# Swapping side chains on a minibinder for an EthD domain protein

The target is an EthD domain-containing protein from unclassified Gammaproteobacteria.

Target sequence: MLKLVAISAKKSEALPSNLPPDSLRLSASAEETAHLPFASMTIGSNPAVMHHSELADVGLYLVAERAMLNRPLSELSESELPGSIGIFPMVAHPDLGPSASDQHWQMQHGPLALEVHTCMTHYYQLQVLHRFSGPEWHGLALCCFATEDDLRYRFFNSAAGEKAIALDVRRFADTQNSPRRVIASVALNAQ

Starting binder: SSENSEEKREELRQELKELMVEKLGMEEEDADAFLDALEAMAGGDDDIAASIFADITENLRRYL

Predicted starting complex, target first:
Amino acid sequence: MLKLVAISAKKSEALPSNLPPDSLRLSASAEETAHLPFASMTIGSNPAVMHHSELADVGLYLVAERAMLNRPLSELSESELPGSIGIFPMVAHPDLGPSASDQHWQMQHGPLALEVHTCMTHYYQLQVLHRFSGPEWHGLALCCFATEDDLRYRFFNSAAGEKAIALDVRRFADTQNSPRRVIASVALNAQ
Amino acid sequence: SSENSEEKREELRQELKELMVEKLGMEEEDADAFLDALEAMAGGDDDIAASIFADITENLRRYL
């Protein structure tokens, strides 16, 4: 499903409170955000997101959403929304390029992630189809959990699983140039 | 020429629209609104719009 992703250095409370229809805003859970690569993400299917430059001071991307675990984001009711979300920007491994990196991410890493991240309640892979502005990211992962504690302390099911994930990530992503994750929650949902 | 650029843009737009409607299940009106917004982002430049459409189409075909 086609979605627009607008990335901002500002948390949700510092952004306009009105959203285009069918939009979701995620805001960093941390109070202090100066050390984060970004502090909020607006994702939606309405093309009007392209015209809200204030939402995209870090970047603006067109993505294809893969719902790897649970229903597509737009189909979730309010009670089905995740409690905490790890947002992981991905830069393709330079030896593979974007196409081969994304194929590995979907076909090899995806199933492994489902086996290892056993507390995860939703999993989305956002393949960047086009970058309008911002850093040259090739994807974003949304790893969703019922609670922030689950995300922080129960992200992996075992030390072997953690090692397997770390090794596989190095096969398709540029781990040096991919930003650190941002832990976020749903701040605003427009219907 | 600019006529060739306009023709190329329109061809790429229709190719992308077919993928959006037939493979992604978008309503034609929604697909057209999205494509219009992409053309607006290109600032009326046919070559820029064509480049955007070609890039999206290439990446989307691999996704599908």

The structures and binding outcomes here are all computed predictions, with no measurements behind them.

1. Ala37 to Met makes predicted binding weaker. In the binder's second helix, alanine rests against the target's Met50, and methionine also reaches Leu4 and Pro47. But binder Phe34 loses Met50, and binder Tyr63 loses target Ala64 and a hydrogen bond to the Glu65 backbone. The extra bulk may disturb the fit, and the starting design remains the baseline.

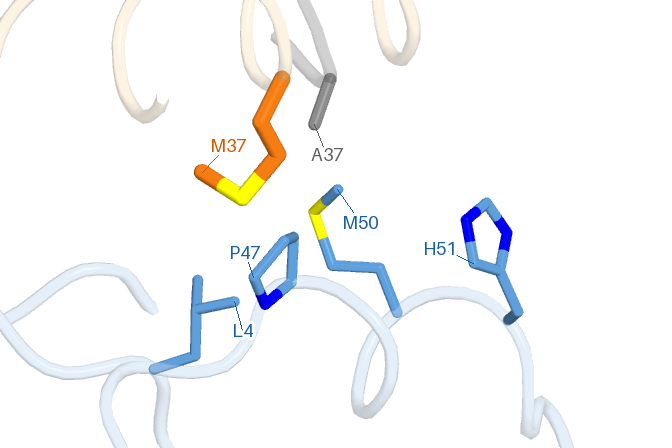
Ala37 to Met, with the old side chain gray, the new one orange, and target Leu4, Pro47, Met50 and His51 blue. Throughout, dashed lines are the polar contacts of just the one model drawn; the description keeps to bonds found in a majority of the models.

2. Per the model, Leu60 to Trp probably lowers affinity for the target. This third-helix leucine only grazes target Leu129, whereas tryptophan lies against both Leu129 and Leu2. Other contacts rearrange, and binder Phe34 and Ala37 both let go of target Met50, which may cost more than the big ring gains.

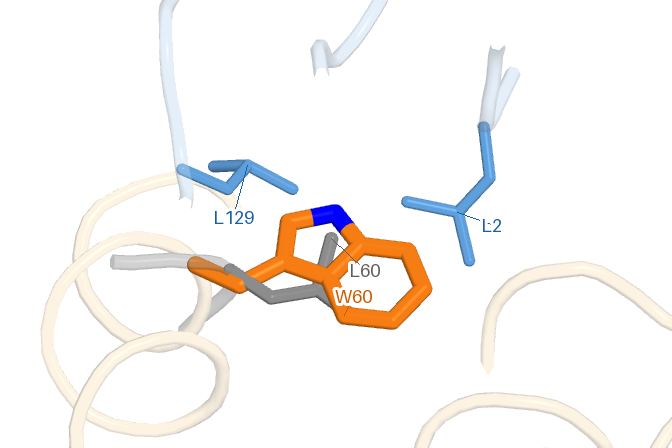
Leu60 to Trp, beside target Leu2 and Leu129.

3. Next comes Ala37 to Leu with Ile52 to Arg, and the predicted verdict is an impaired binder. Leu37 adds contact with target Pro47, and Arg52, in the third helix, gains a hydrogen bond to target His130. Binder Leu38, however, loses target Met50. Bulk at 37 is again a suspect, though either swap could be responsible.

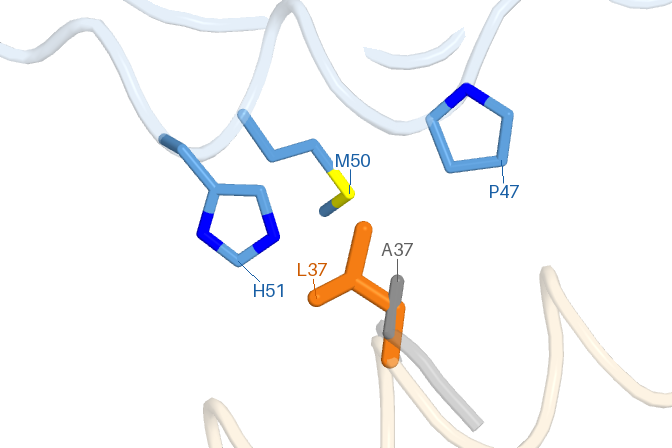
Ala37 to Leu, near target Pro47, Met50 and His51.

4. Set against the baseline, Asp55 to Ala is predicted to underperform. The third-helix aspartate hydrogen-bonds to target His130, while alanine merely brushes His130 and Leu129. A methyl group cannot replace that polar interaction, which likely explains the decline.

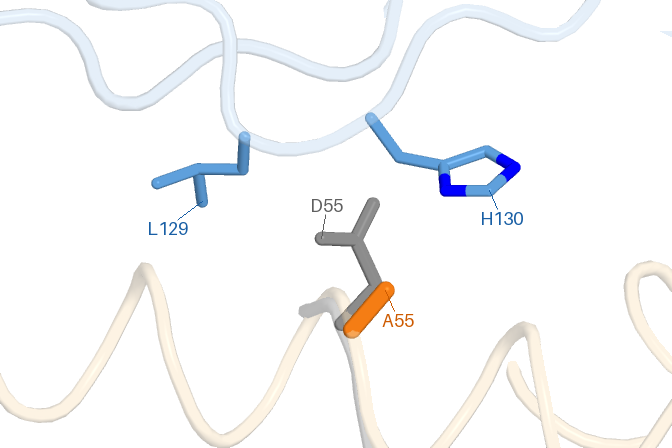
Asp55 to Ala, beside target Leu129 and His130.

5. Ile48 to Lys makes predicted binding much stronger. Neither side chain keeps up a contact with the target from this spot early in the third helix, so the interface offers no explanation. One possibility is that a positive charge suits the binder's neighboring Asp45, Asp46 and Asp47. Lys48 enters the baseline.

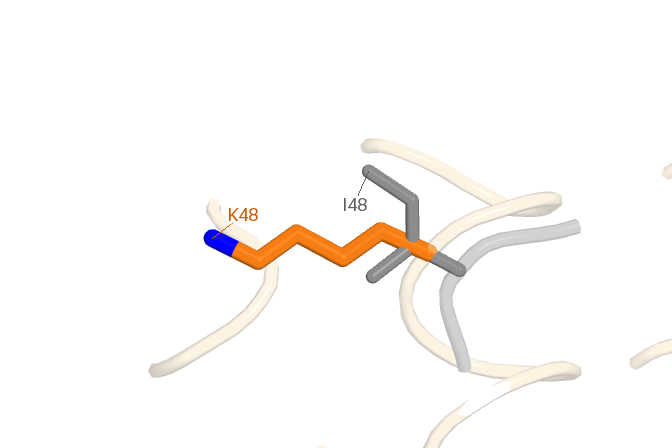
Ile48 to Lys, with no target residue close enough to draw.

6. According to the model, Ala33 to Ile with Phe34 to Tyr probably leaves affinity about where it was. Both sit in the second helix, where residue 33 hardly reaches target Pro47 in either form. Tyrosine retains phenylalanine's contacts with target Leu4, Pro47, Met50 and Leu62 and adds a hydrogen bond to the Ser45 backbone. Binder Arg62 also gains a salt bridge to target Asp102, while binder Tyr63 loses target Gln127. Neither swap is kept.

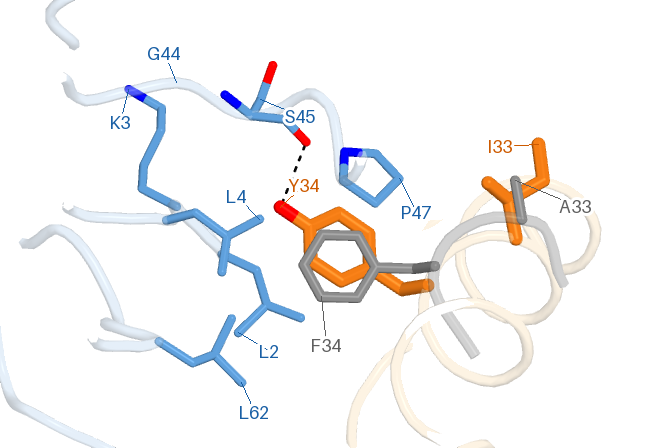
Phe34 to Tyr and Ala33 to Ile, with target residues including Leu4, Ser45, Pro47 and Leu62.

7. For Phe34 to Tyr with Tyr63 to Ile, the computed verdict is an improved binder. Tyr34 again bonds to the target's Ser45 backbone, though it gives up Leu62. Near the end of the third helix, Ile63 keeps target Gln127 and drops Arg66, and binder Leu60 settles against target Leu129. The contrast with step 6 suggests that Tyr34's companion swap matters, but neither change is tested alone. Both join the baseline.

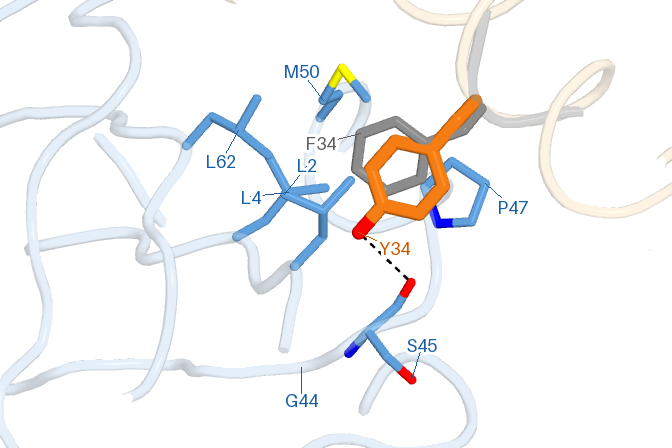
Phe34 to Tyr, among target residues including Leu4, Ser45, Pro47 and Met50.

8. Ala37 to Glu with Met41 to Gln falls far short of the baseline in the prediction. Both second-helix positions keep their partners and gain hydrogen bonds, Glu37 to target His51 and Gln41 to the target's Met50 backbone. Yet the swaps put polar groups against the target's greasy Pro47, Met50 and Phe132. Stripping water from those groups may cost more than the new bonds repay.

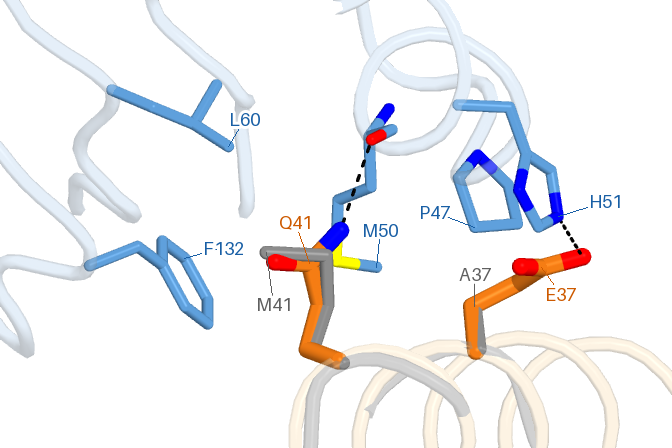
Met41 to Gln and Ala37 to Glu, with target Pro47, Met50, His51, Leu60 and Phe132.

9. Met26 to Arg with Ile63 to Leu makes modelled binding much weaker. Residue 26, in a binder loop, only skims target Leu2 before and after, and Leu63 meets target Gln127 as isoleucine does. These contacts do not explain the drop or show which swap causes it.

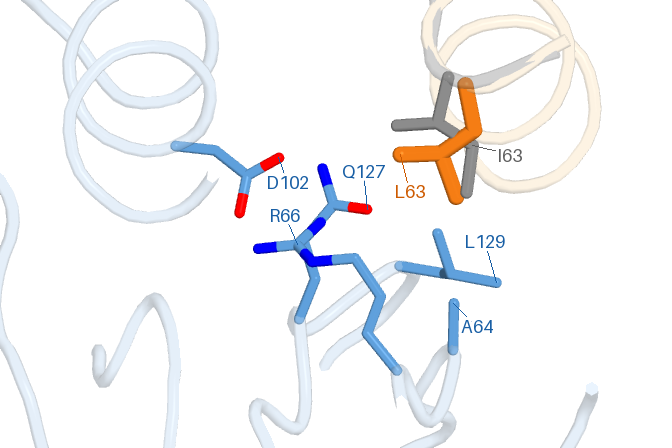
Ile63 to Leu, with target Ala64, Arg66, Asp102, Gln127 and Leu129.

10. Per the model, Met26 to Ile with Arg62 to Lys probably reduces affinity. The loop residue stays at the fringe of target Leu2. In the third helix, arginine leans on target Ser99, which lysine scarcely reaches. Keeping the positive charge does not preserve that contact, although losing Met26 may also matter.

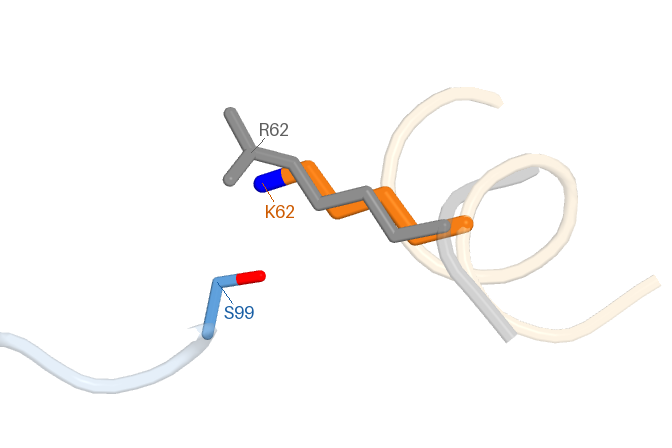
Arg62 to Lys, beside target Ser99.

11. On Glu10 to Ile, the predicted verdict is an equivalent binder. This first-helix position has no lasting contact with the target either way, so the new hydrophobic side chain presumably has nothing there to grip. The baseline keeps Glu10.

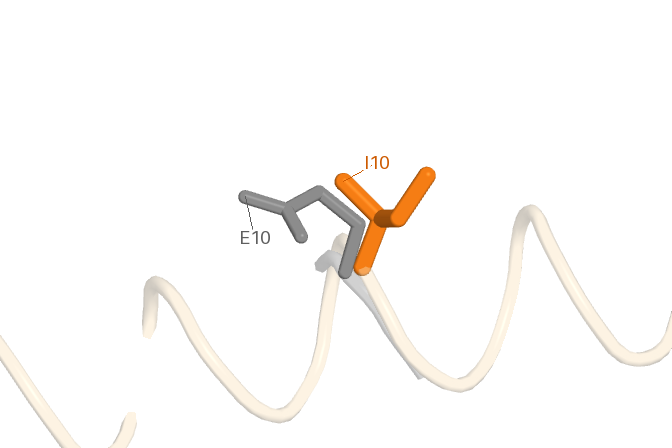
Glu10 to Ile, with no target residue near enough to show.

12. Met41 to Leu with Arg62 to Pro is computed to trail the baseline by a wide margin. Leu41 holds target Phe132 but loses Met50, and Pro62 loses target Ser99. Proline also lacks the backbone hydrogen that helices use for bonding, so it may distort the binder's tip. New contacts from binder Met26 and Tyr34 apparently cannot compensate, and either swap may be at fault.

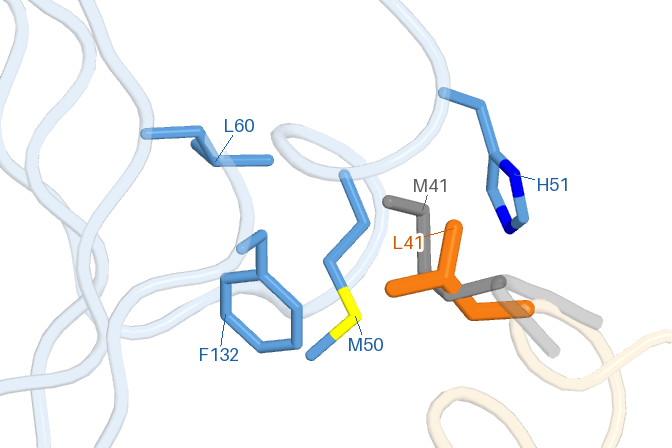
Met41 to Leu, with target Met50, His51, Leu60 and Phe132.

13. Arg62 to Asn makes expected binding far weaker. Asparagine still touches target Ser99 and even adds a hydrogen bond to it. Elsewhere, binder Leu24 loses target Met1 and binder Ile63 loses target Gln127, while contacts appear with target Leu2 and Leu62. Perhaps the shorter side chain reaches Ser99 only by shifting how the binder sits.

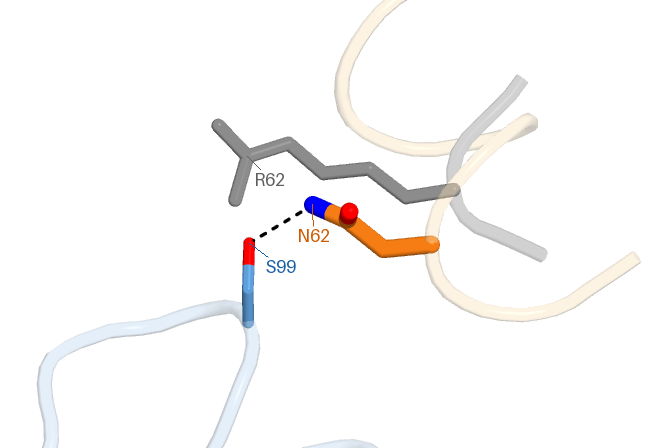
Arg62 to Asn, next to target Ser99.

14. In the model, Leu38 to Phe with Asp46 to Ala probably boosts affinity. From the second helix, phenylalanine keeps leucine's contacts with target Met50 and Phe132 and extends to Leu62. Binder Met41 gains target Leu60, and binder Tyr34 bonds to the target's Leu2 backbone, though it and Ala37 release Met50. The ring plausibly fills this hydrophobic patch better. Residue 46, in the third helix, stays clear of the target but could contribute indirectly. Both swaps carry forward.

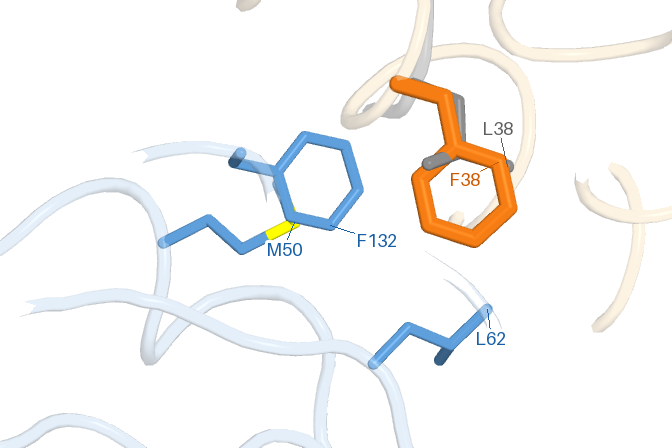
Leu38 to Phe, with target Met50, Leu62 and Phe132.

15. Ile52 to Ala with Arg62 to Met roughly matches the baseline in the prediction. Ala52 keeps target His130 but loses Phe132, and Met62 takes over arginine's contact with target Ser99. Each swap may be harmless, or their effects may cancel. Neither is adopted.

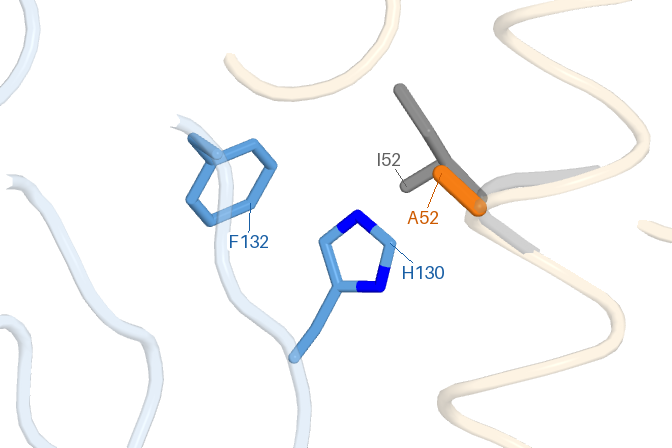
Ile52 to Ala, beside target His130 and Phe132.

The best design overall comes from step 14 and carries Phe34 to Tyr, Leu38 to Phe, Asp46 to Ala, Ile48 to Lys and Tyr63 to Ile. It is predicted to bind far better than the start, and its interface is modelled with confidence.

Final binder: SSENSEEKREELRQELKELMVEKLGMEEEDADAYLDAFEAMAGGDADKAASIFADITENLRRIL

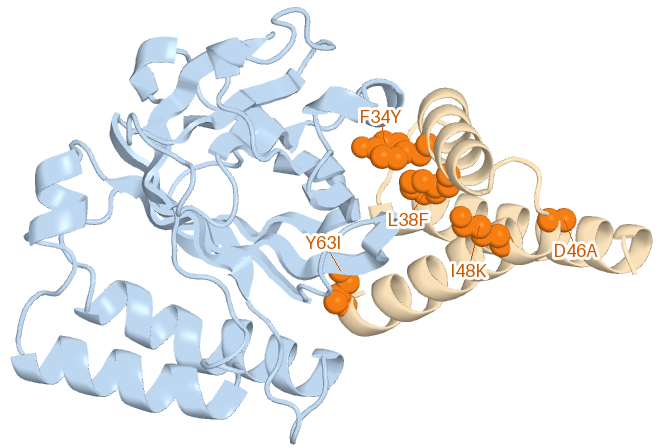
The final complex, with the target pale blue, the binder pale orange, and side chains that differ from the start as orange spheres.

So what does this target want? The predictions favor hydrophobic coverage from the binder's second helix, with an aromatic ring at 38 and methionine at 41 spanning target Met50, Leu60, Leu62 and Phe132. Tyrosine at 34 offers a ring to target Leu4 and Pro47, plus hydrogen bonds to the Leu2 and Ser45 backbones. Binder Leu24 adds a nonpolar contact with target Leu2.

Along the third helix, the favored design sets hydrophobic Ile52 and Ile56 against target His130. Binder Asp55 supplies a hydrogen bond to that histidine, and Asn59 one to the target's Leu129 backbone. Arginine is the best-supported choice at 62, with methionine tolerated in one pairing. Away from the interface, lysine at 48 is strongly favored over isoleucine.

The predictions argue against methionine at 37, alanine at 55, tryptophan at 60 and asparagine at 62. Paired swaps also counsel against other large residues at 37, proline at 62, and replacing Met26 or Met41. Several of these designs gain contacts and still fare worse, so judge each new contact alongside what the rest of the binder gives up.